# Refining a minibinder around Phe118 of a DUF3990 domain

Phe118 of the target is an aromatic side chain on a helix, offered to whatever docks against it. Asn121 and Lys122 lie one turn further along. Nearby helices add a nonpolar patch (Leu93, Ile96, Met97, Leu111), with acidic Glu92, Glu95 and Glu107 and basic Lys114 around it. A binder here must satisfy both greasy and charged neighbors.

The target is a DUF3990 domain-containing protein from Bacillaceae. The binder is a 63-residue minibinder whose third helix supplies most of the starting contacts. Every structure and every binding change described below is a computational model's prediction; none was observed in an experiment.

Target sequence: MPTFVGYHGTKRSDARRIEQTNFVISPKIGWLGKGAYFFEENSILAESWAHYKYGTSIEVLETVLEVPQDKIFDVSHPYSNDTRDFYEARDELIEIMVENGIDLEEEKSQLEGKVLDFICNKRGILLVRAYTYTYQENDRKDNRRLFSRFSNGIELCAKHNGIIKKKQILTSKTG

Starting binder sequence: MSEETSKFIQKIKKAAKKNGDIDQEFMEKMLKKVKKFAKKHGKSSKEAYQLFKLVFFLVTDDD

Each variant was compared with the current lead, the best design so far. The starting design was the first lead.

## Asp62Asn

Asp62Asn — predicted call: no difference. Asp62 sat in the binder's C-terminal loop, packed against the target's Lys28 and hydrogen-bonded to its Gln110. Asn62 kept the Lys28 contact, added Ile29, and exchanged the Gln110 bond for one to the backbone of Ile29. The neighboring Asp61 lost its backbone hydrogen bond to the target's Lys34. Asparagine is close to aspartate in size and still polar, which may be why gains and losses evened out. Asp62 stayed.

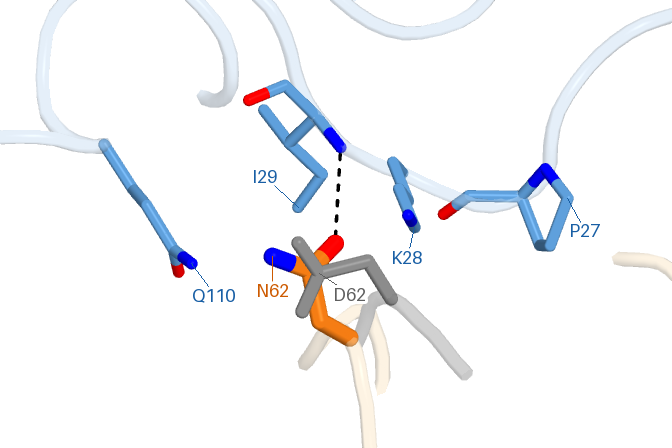
Asp62Asn near the target's Lys28, Ile29 and Gln110, with the old side chain in gray, the new one in orange and target residues in blue. Each close-up shows one of several predicted models, with close polar atoms joined by dashes; a bond that most other predictions lack is treated as absent in the text.

## Leu58Met

For the binder in complex with the target, the Leu58Met variant was predicted to be an affinity-neutral change. Leu58, near the end of helix 3, rested on the target's Ile102, and Met58 did the same. Both side chains are nonpolar and of similar bulk, so one probably substituted for the other at little cost. The lead kept Leu58.

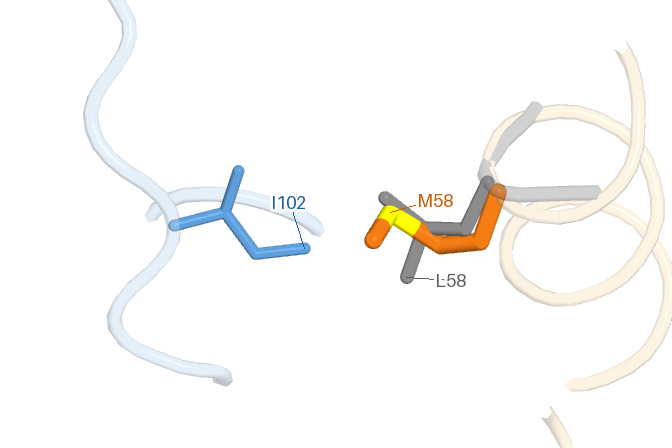
Leu58Met beside the target's Ile102.

## Phe57Met

Of the two, the current lead and the Phe57Met variant, the better predicted binder of the target was neither. Phe57, on helix 3, packed against the target's Leu93, Met97, Glu107, Leu111 and Lys114, while its backbone hydrogen-bonded to Lys114. Met57 kept that backbone bond and the packing on Leu93, Met97 and Lys114, but lost Glu107 and Leu111. Elsewhere, the binder's Lys53 gained contact with Leu93, and its Leu54 with Met97. Methionine is also large and nonpolar, which plausibly limited the damage. Phe57 remained.

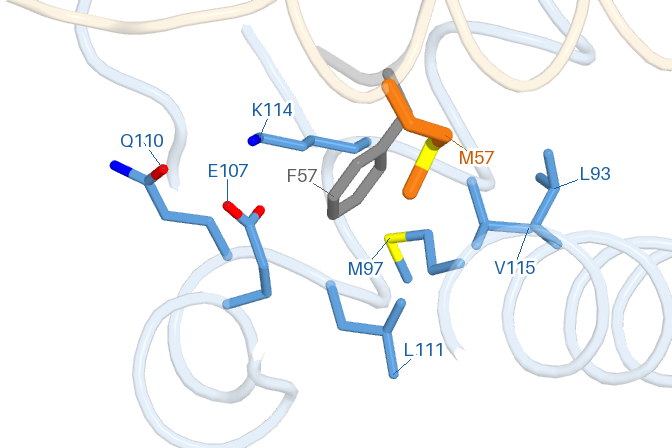
Phe57Met among the target's Leu93, Met97, Glu107, Leu111 and Lys114.

## Leu54Phe

Leu54Phe — predicted call: worse. Leu54 lay on helix 3 against the target's Ile96 and Asn100. With phenylalanine there, the model gave no reliable placement for the binder, so no new contacts can be compared with the old. One possible reason is size: an aromatic ring needs more room than leucine's compact side chain. Leu54 was retained.

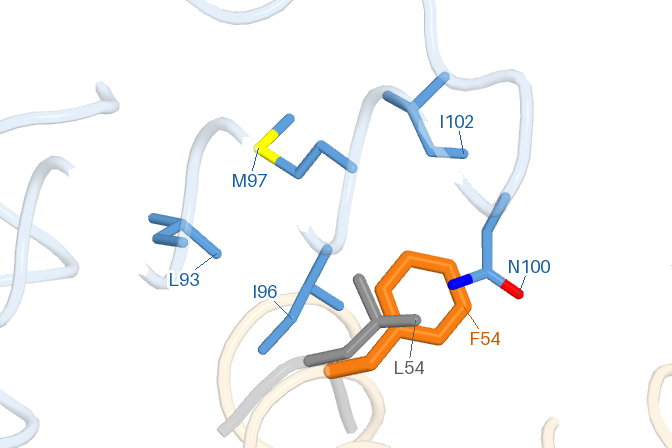
Leu54Phe near the target's Ile96, Met97, Asn100 and Ile102.

## Phe56Ile

For the binder in complex with the target, the Phe56Ile variant was predicted to be an affinity-reducing change. Phe56, on helix 3, packed against the target's Asp117 and Phe118. The variant had no dependable modelled pose, leaving its own contacts unknown. Isoleucine is nonpolar but smaller and not aromatic, so it probably offered Phe118 a poorer partner. The lead kept Phe56.

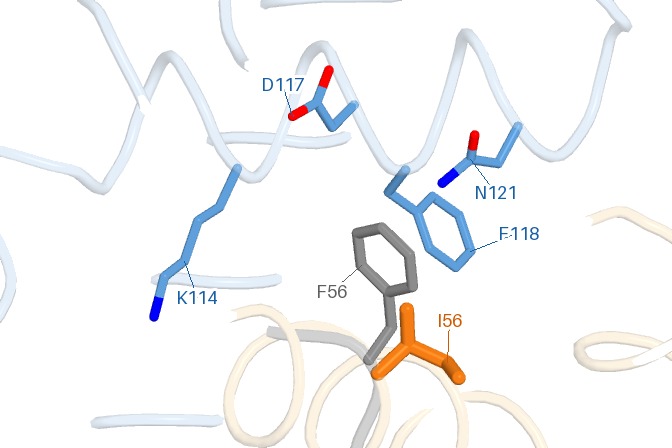
Phe56Ile near the target's Asp117, Phe118 and Asn121.

## Tyr49Asp

Of the two, the current lead and the Tyr49Asp variant, the better predicted binder of the target was neither. Tyr49, at the start of helix 3, packed on the target's Phe118 and hydrogen-bonded to its Lys122. Asp49 made no lasting contact with the target. Losing both interactions without a predicted penalty suggests that tyrosine was contributing little there, although the contacts alone don't show why. Tyr49 stayed in place.

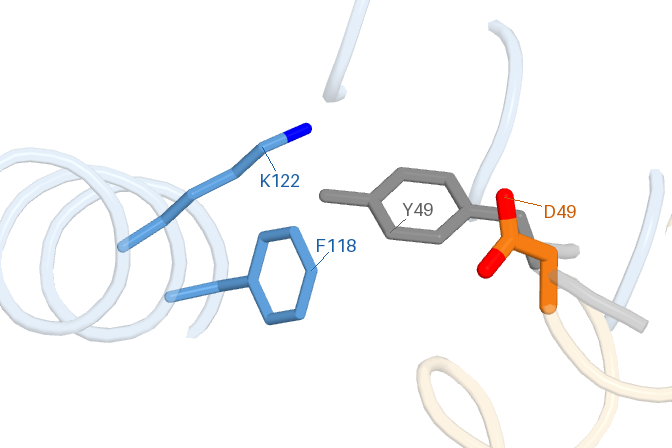
Tyr49Asp near the target's Phe118 and Lys122.

## Phe57Asp

Phe57Asp — predicted call: much worse. This replacement returned to Phe57 and its broad packing against the target's Leu93, Met97, Glu107, Leu111 and Lys114. The modelled complex was too uncertain to say what Asp57 touched. Aspartate is short and charged, so it likely could neither fill the space left by the ring nor sit comfortably among nonpolar side chains. Phe57 was kept.

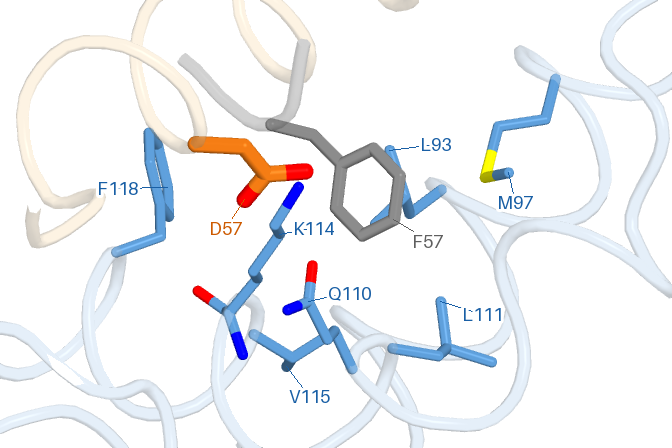
Phe57Asp, with the variant laid onto the earlier design's pose, near the target's Leu93, Met97, Leu111 and Lys114.

## Met27Ile

For the binder in complex with the target, the Met27Ile variant was predicted to be an affinity-reducing change. Met27, on helix 2, packed against the target's Phe118 and Asn121. No trustworthy pose emerged for Ile27. Isoleucine is shorter and branched close to the backbone, so it may have reached these residues less well than methionine's long, flexible chain. Met27 remained in the lead.

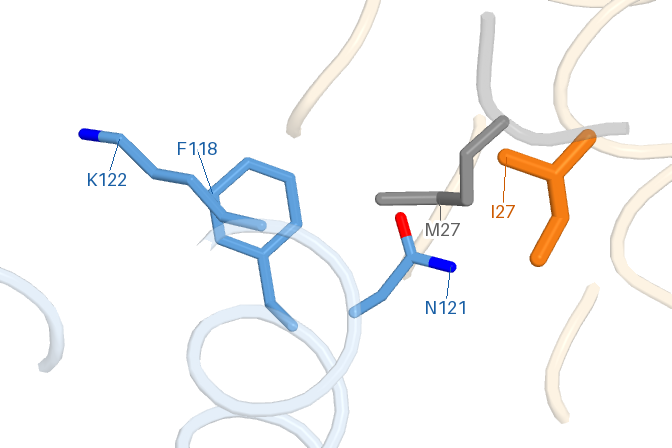
Met27Ile near the target's Phe118, Asn121 and Lys122.

## Phe56Gln

Of the two, the current lead and the Phe56Gln variant, the better predicted binder of the target was the current lead, by a wide margin. Phe56 again supplied the packing on the target's Asp117 and Phe118. With Gln56, the model could not place the binder with confidence. Glutamine is polar and lacks an aromatic ring, which probably made it a poor neighbor for Phe118. Phe56 was retained.

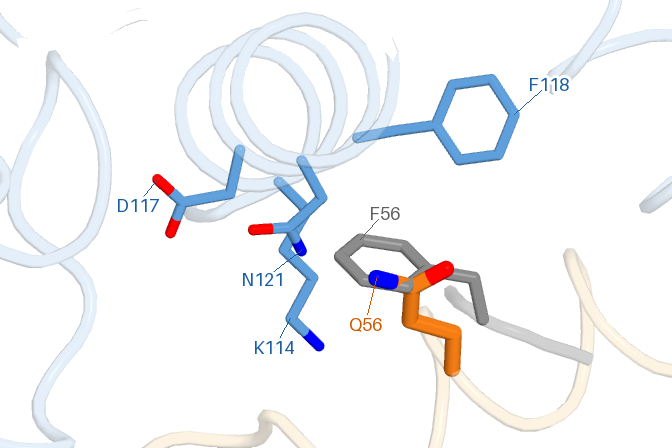
Phe56Gln near the target's Asp117, Phe118 and Asn121.

## Leu31Glu

Leu31Glu — predicted call: better. Leu31, on helix 2, had no steady contact with the target. Glu31 formed a salt bridge with the target's Lys122. The binder's Met27 and Phe52 also came to pack on Lys122, while Tyr49 lost its hydrogen bond to that lysine. The likeliest reason for the gain is charge: a negative side chain replaced an idle nonpolar one near a positive lysine. Glu31 was carried forward into the new current lead.

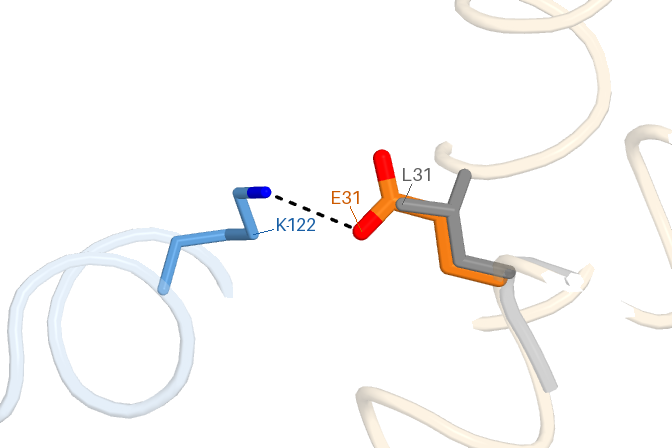
Leu31Glu beside the target's Lys122.

## Leu54Phe with Glu31 in place

For the binder in complex with the target, the Leu54Phe variant, now tested alongside Glu31, was predicted to be an affinity-reducing change. In this lead, Leu54 packed on the target's Ile96, Met97 and Asn100. Phe54 kept all three and added Ile102, but the binder's Leu58 lost its own contact with Ile102, and the backbone of Ile22 lost its hydrogen bond to Asn121. The larger ring may have displaced its neighbors, so that its extra contact came at their expense. Leu54 stayed.

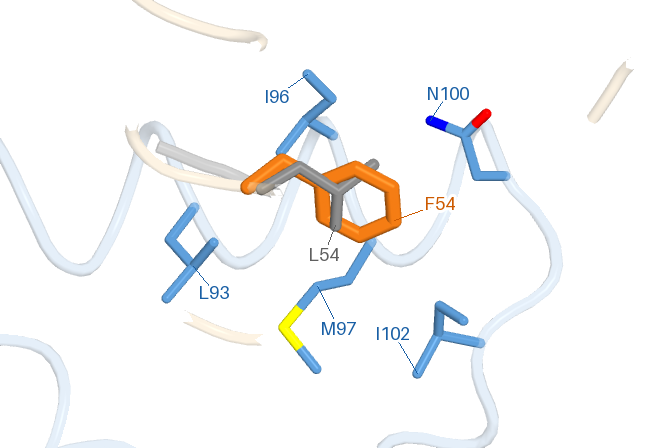
Leu54Phe in the lead carrying Glu31, near the target's Ile96, Met97, Asn100 and Ile102.

## Asp62Leu

Of the two, the current lead and the Asp62Leu variant, the better predicted binder of the target was neither. Asp62 packed on the target's Ile29 and hydrogen-bonded to Gln110; Leu62 held no steady contact. Nearby, Thr60 gained hydrogen bonds to the target's Lys34 through both its backbone and its side chain, and Asp61 began packing on Ile29. These new loop contacts may have offset the loss. Asp62 was kept.

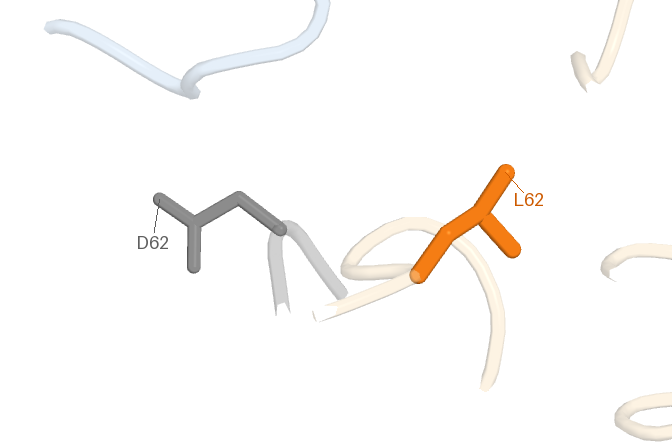
Asp62Leu, with the old binder laid onto the new pose and no target residue close enough to be drawn.

## Tyr49Ser

Tyr49Ser — predicted call: much better. In the current lead, Tyr49 still packed on the target's Phe118. Ser49 gave that up and hydrogen-bonded to the target's Glu92 instead. Around it, the binder's Gln24 gained a hydrogen bond to the backbone of Lys122, and Gln50 gained packing on Glu92 and a hydrogen bond to Glu95. A small polar side chain probably left its neighbors freer to make polar contacts of their own. Ser49 joined Glu31 in the new current lead.

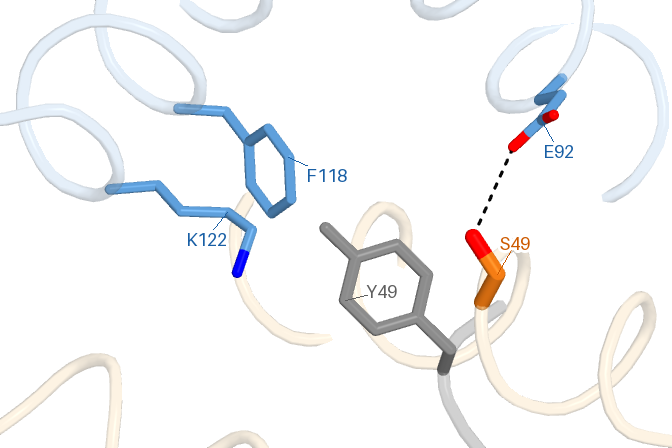
Tyr49Ser near the target's Glu92, Phe118 and Lys122.

## Asp61Met

For the binder in complex with the target, the Asp61Met variant was predicted to be a strongly affinity-reducing change. Asp61, in the C-terminal loop, hydrogen-bonded to the target's Lys34 through its backbone. Met61 came without a dependable pose. Since methionine also has a backbone, the lost bond doesn't explain the result by itself; removing a negative charge near Lys34 may have contributed. Asp61 remained.

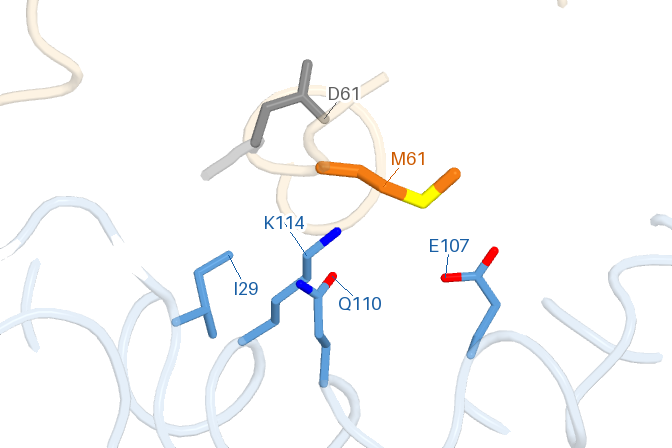
Asp61Met, with the variant laid onto the earlier design's pose, near the target's Ile29, Glu107, Gln110 and Lys114.

## Phe57Tyr

Of the two, the current lead and the Phe57Tyr variant, the better predicted binder of the target was the variant. Tyr57 preserved everything Phe57 had done: packing on the target's Leu93, Met97, Glu107, Leu111 and Lys114, and the backbone hydrogen bond to Lys114. It then added hydrogen bonds to Glu107, to both its side chain and its backbone. Tyrosine keeps the aromatic ring and adds a polar hydroxyl, which plausibly accounts for the gain. Tyr57 was carried forward with Glu31 and Ser49.

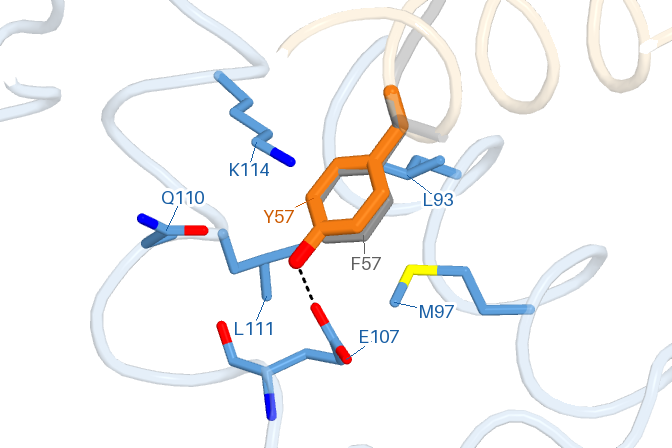
Phe57Tyr among the target's Leu93, Met97, Glu107, Leu111 and Lys114.

## Lys53Leu

Lys53Leu — predicted call: no difference. Lys53, on helix 3, packed on the target's Ala89, Glu92, Leu93 and Phe118 and formed a salt bridge with Glu92. Leu53 kept the packing but lost the salt bridge. The binder's Gln50 gained a hydrogen bond to Glu92, while Ser49 lost its own. The preserved nonpolar packing may have made up for the missing charge. Lys53 stayed.

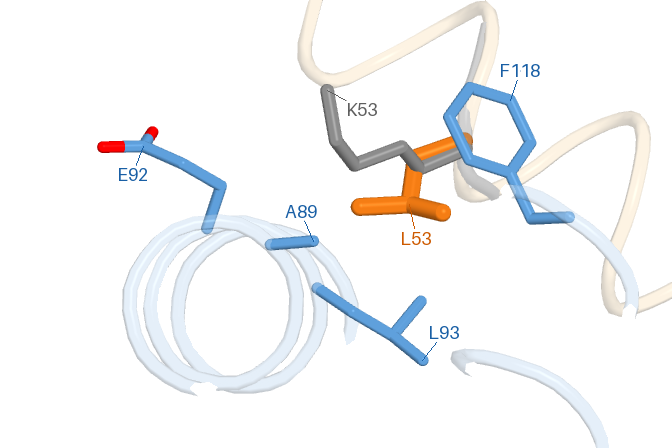
Lys53Leu near the target's Ala89, Glu92, Leu93 and Phe118.

## Ser49Phe

For the binder in complex with the target, the Ser49Phe variant was predicted to be a strongly affinity-reducing change. Ser49 hydrogen-bonded to the target's Glu92. Phe49 packed on Phe118 and Lys122 instead, but the binder's Gln24 lost both its hydrogen bond to the backbone of Lys122 and its packing there, and Gln50 lost its packing on Glu92. A bulky nonpolar ring probably crowded out the polar contacts around it. Ser49 was retained.

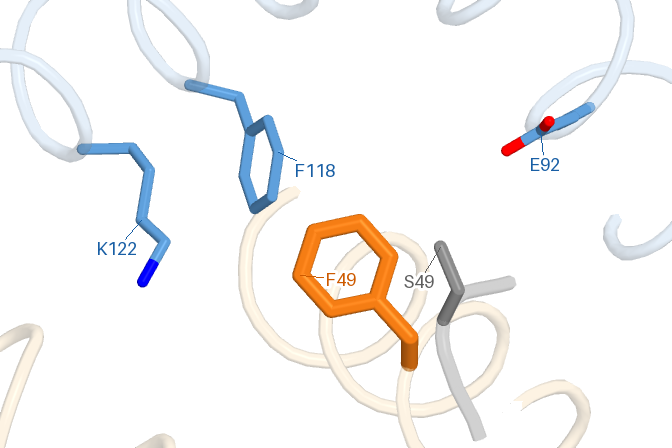
Ser49Phe near the target's Glu92, Phe118 and Lys122.

## Leu54Tyr

Of the two, the current lead and the Leu54Tyr variant, the better predicted binder of the target was the current lead. Leu54 now packed only on the target's Ile96. Tyr54 reached Met97 and Asn100 as well, yet contacts vanished elsewhere: the binder's Met1 left Asn100, Leu51 left Ile96, and Tyr57 lost its hydrogen bond to the backbone of Glu107. As with phenylalanine, excess size is the likeliest problem. Leu54 remained.

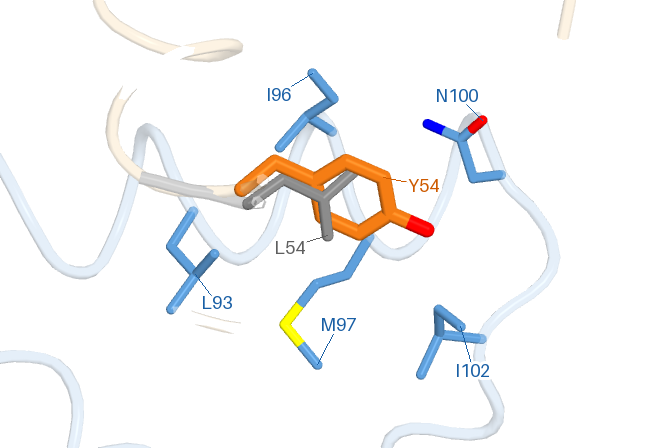
Leu54Tyr near the target's Ile96, Met97, Asn100 and Ile102.

## Tyr57Ala

Tyr57Ala — predicted call: worse. Ala57 kept packing on the target's Leu93 and the backbone hydrogen bond to Lys114. It lost its contacts with Met97, Glu107 and Leu111, including both hydrogen bonds to Glu107. The loop after it shifted its bonding too: Thr60 exchanged its backbone bond to Lys114 for bonds to Lys34, and Asp61 lost its Lys34 bond and came close to Glu107, which carries the same charge. Alanine was probably too small to fill the site. Tyr57 stayed.

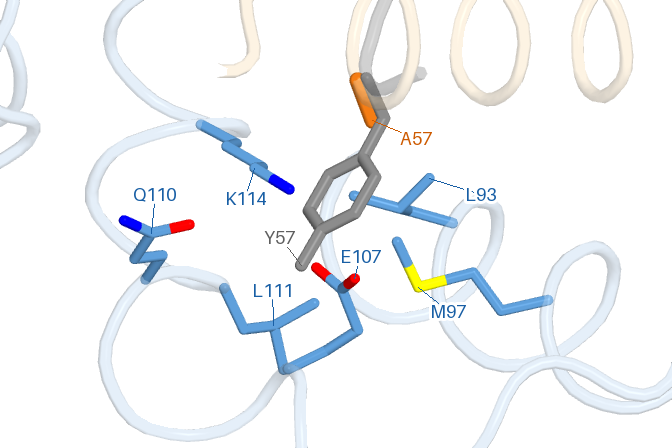
Tyr57Ala among the target's Leu93, Met97, Glu107, Leu111 and Lys114.

## The best design

The best design combined Leu31Glu, Tyr49Ser and Phe57Tyr, and was predicted to bind much better than the starting design.

Final binder sequence: MSEETSKFIQKIKKAAKKNGDIDQEFMEKMEKKVKKFAKKHGKSSKEASQLFKLVFYLVTDDD

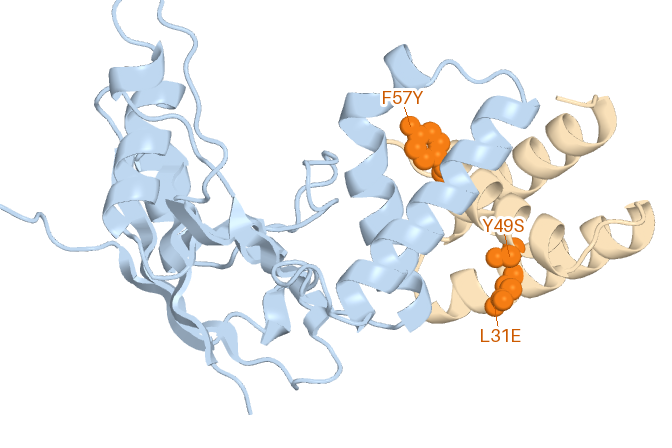
The whole final complex, with the target in pale blue, the binder in pale orange and the side chains that differ from the start shown as orange spheres.

## What this target wants from a binder

The predictions favor a large aromatic side chain at binder position 57, facing the target's Leu93, Met97 and Leu111. Tyrosine did best, as it could also hydrogen-bond to Glu107. Phenylalanine and methionine were predicted to be equivalent to each other, whereas alanine and especially aspartate were poor choices.

Position 56 favors phenylalanine beside the target's Phe118; isoleucine and glutamine both lost predicted affinity. Position 27 favors methionine over isoleucine, the only alternative tried. Position 54 favors leucine: the larger phenylalanine and tyrosine were predicted to be worse even when they touched more of the target. More contact at one position doesn't guarantee a better interface.

Position 49 favors a small, polar serine near Glu92. Phenylalanine there is best avoided, and aspartate merely matched tyrosine, though it was tested before Glu31 was present. At position 31, glutamate's negative charge suits Lys122, but that salt bridge is not among the confident contacts of the final model, so its lasting role is uncertain.

Some positions looked tolerant: 58 accepted methionine, 53 accepted leucine, and 62 accepted asparagine or leucine without a predicted change. Position 61 was not so forgiving, and the predictions favor keeping aspartate over methionine there, for reasons the contacts don't settle. Overall, they favor well-fitted nonpolar side chains at the core, polar or charged partners at the rim, and no bulky residue where it displaces its neighbors.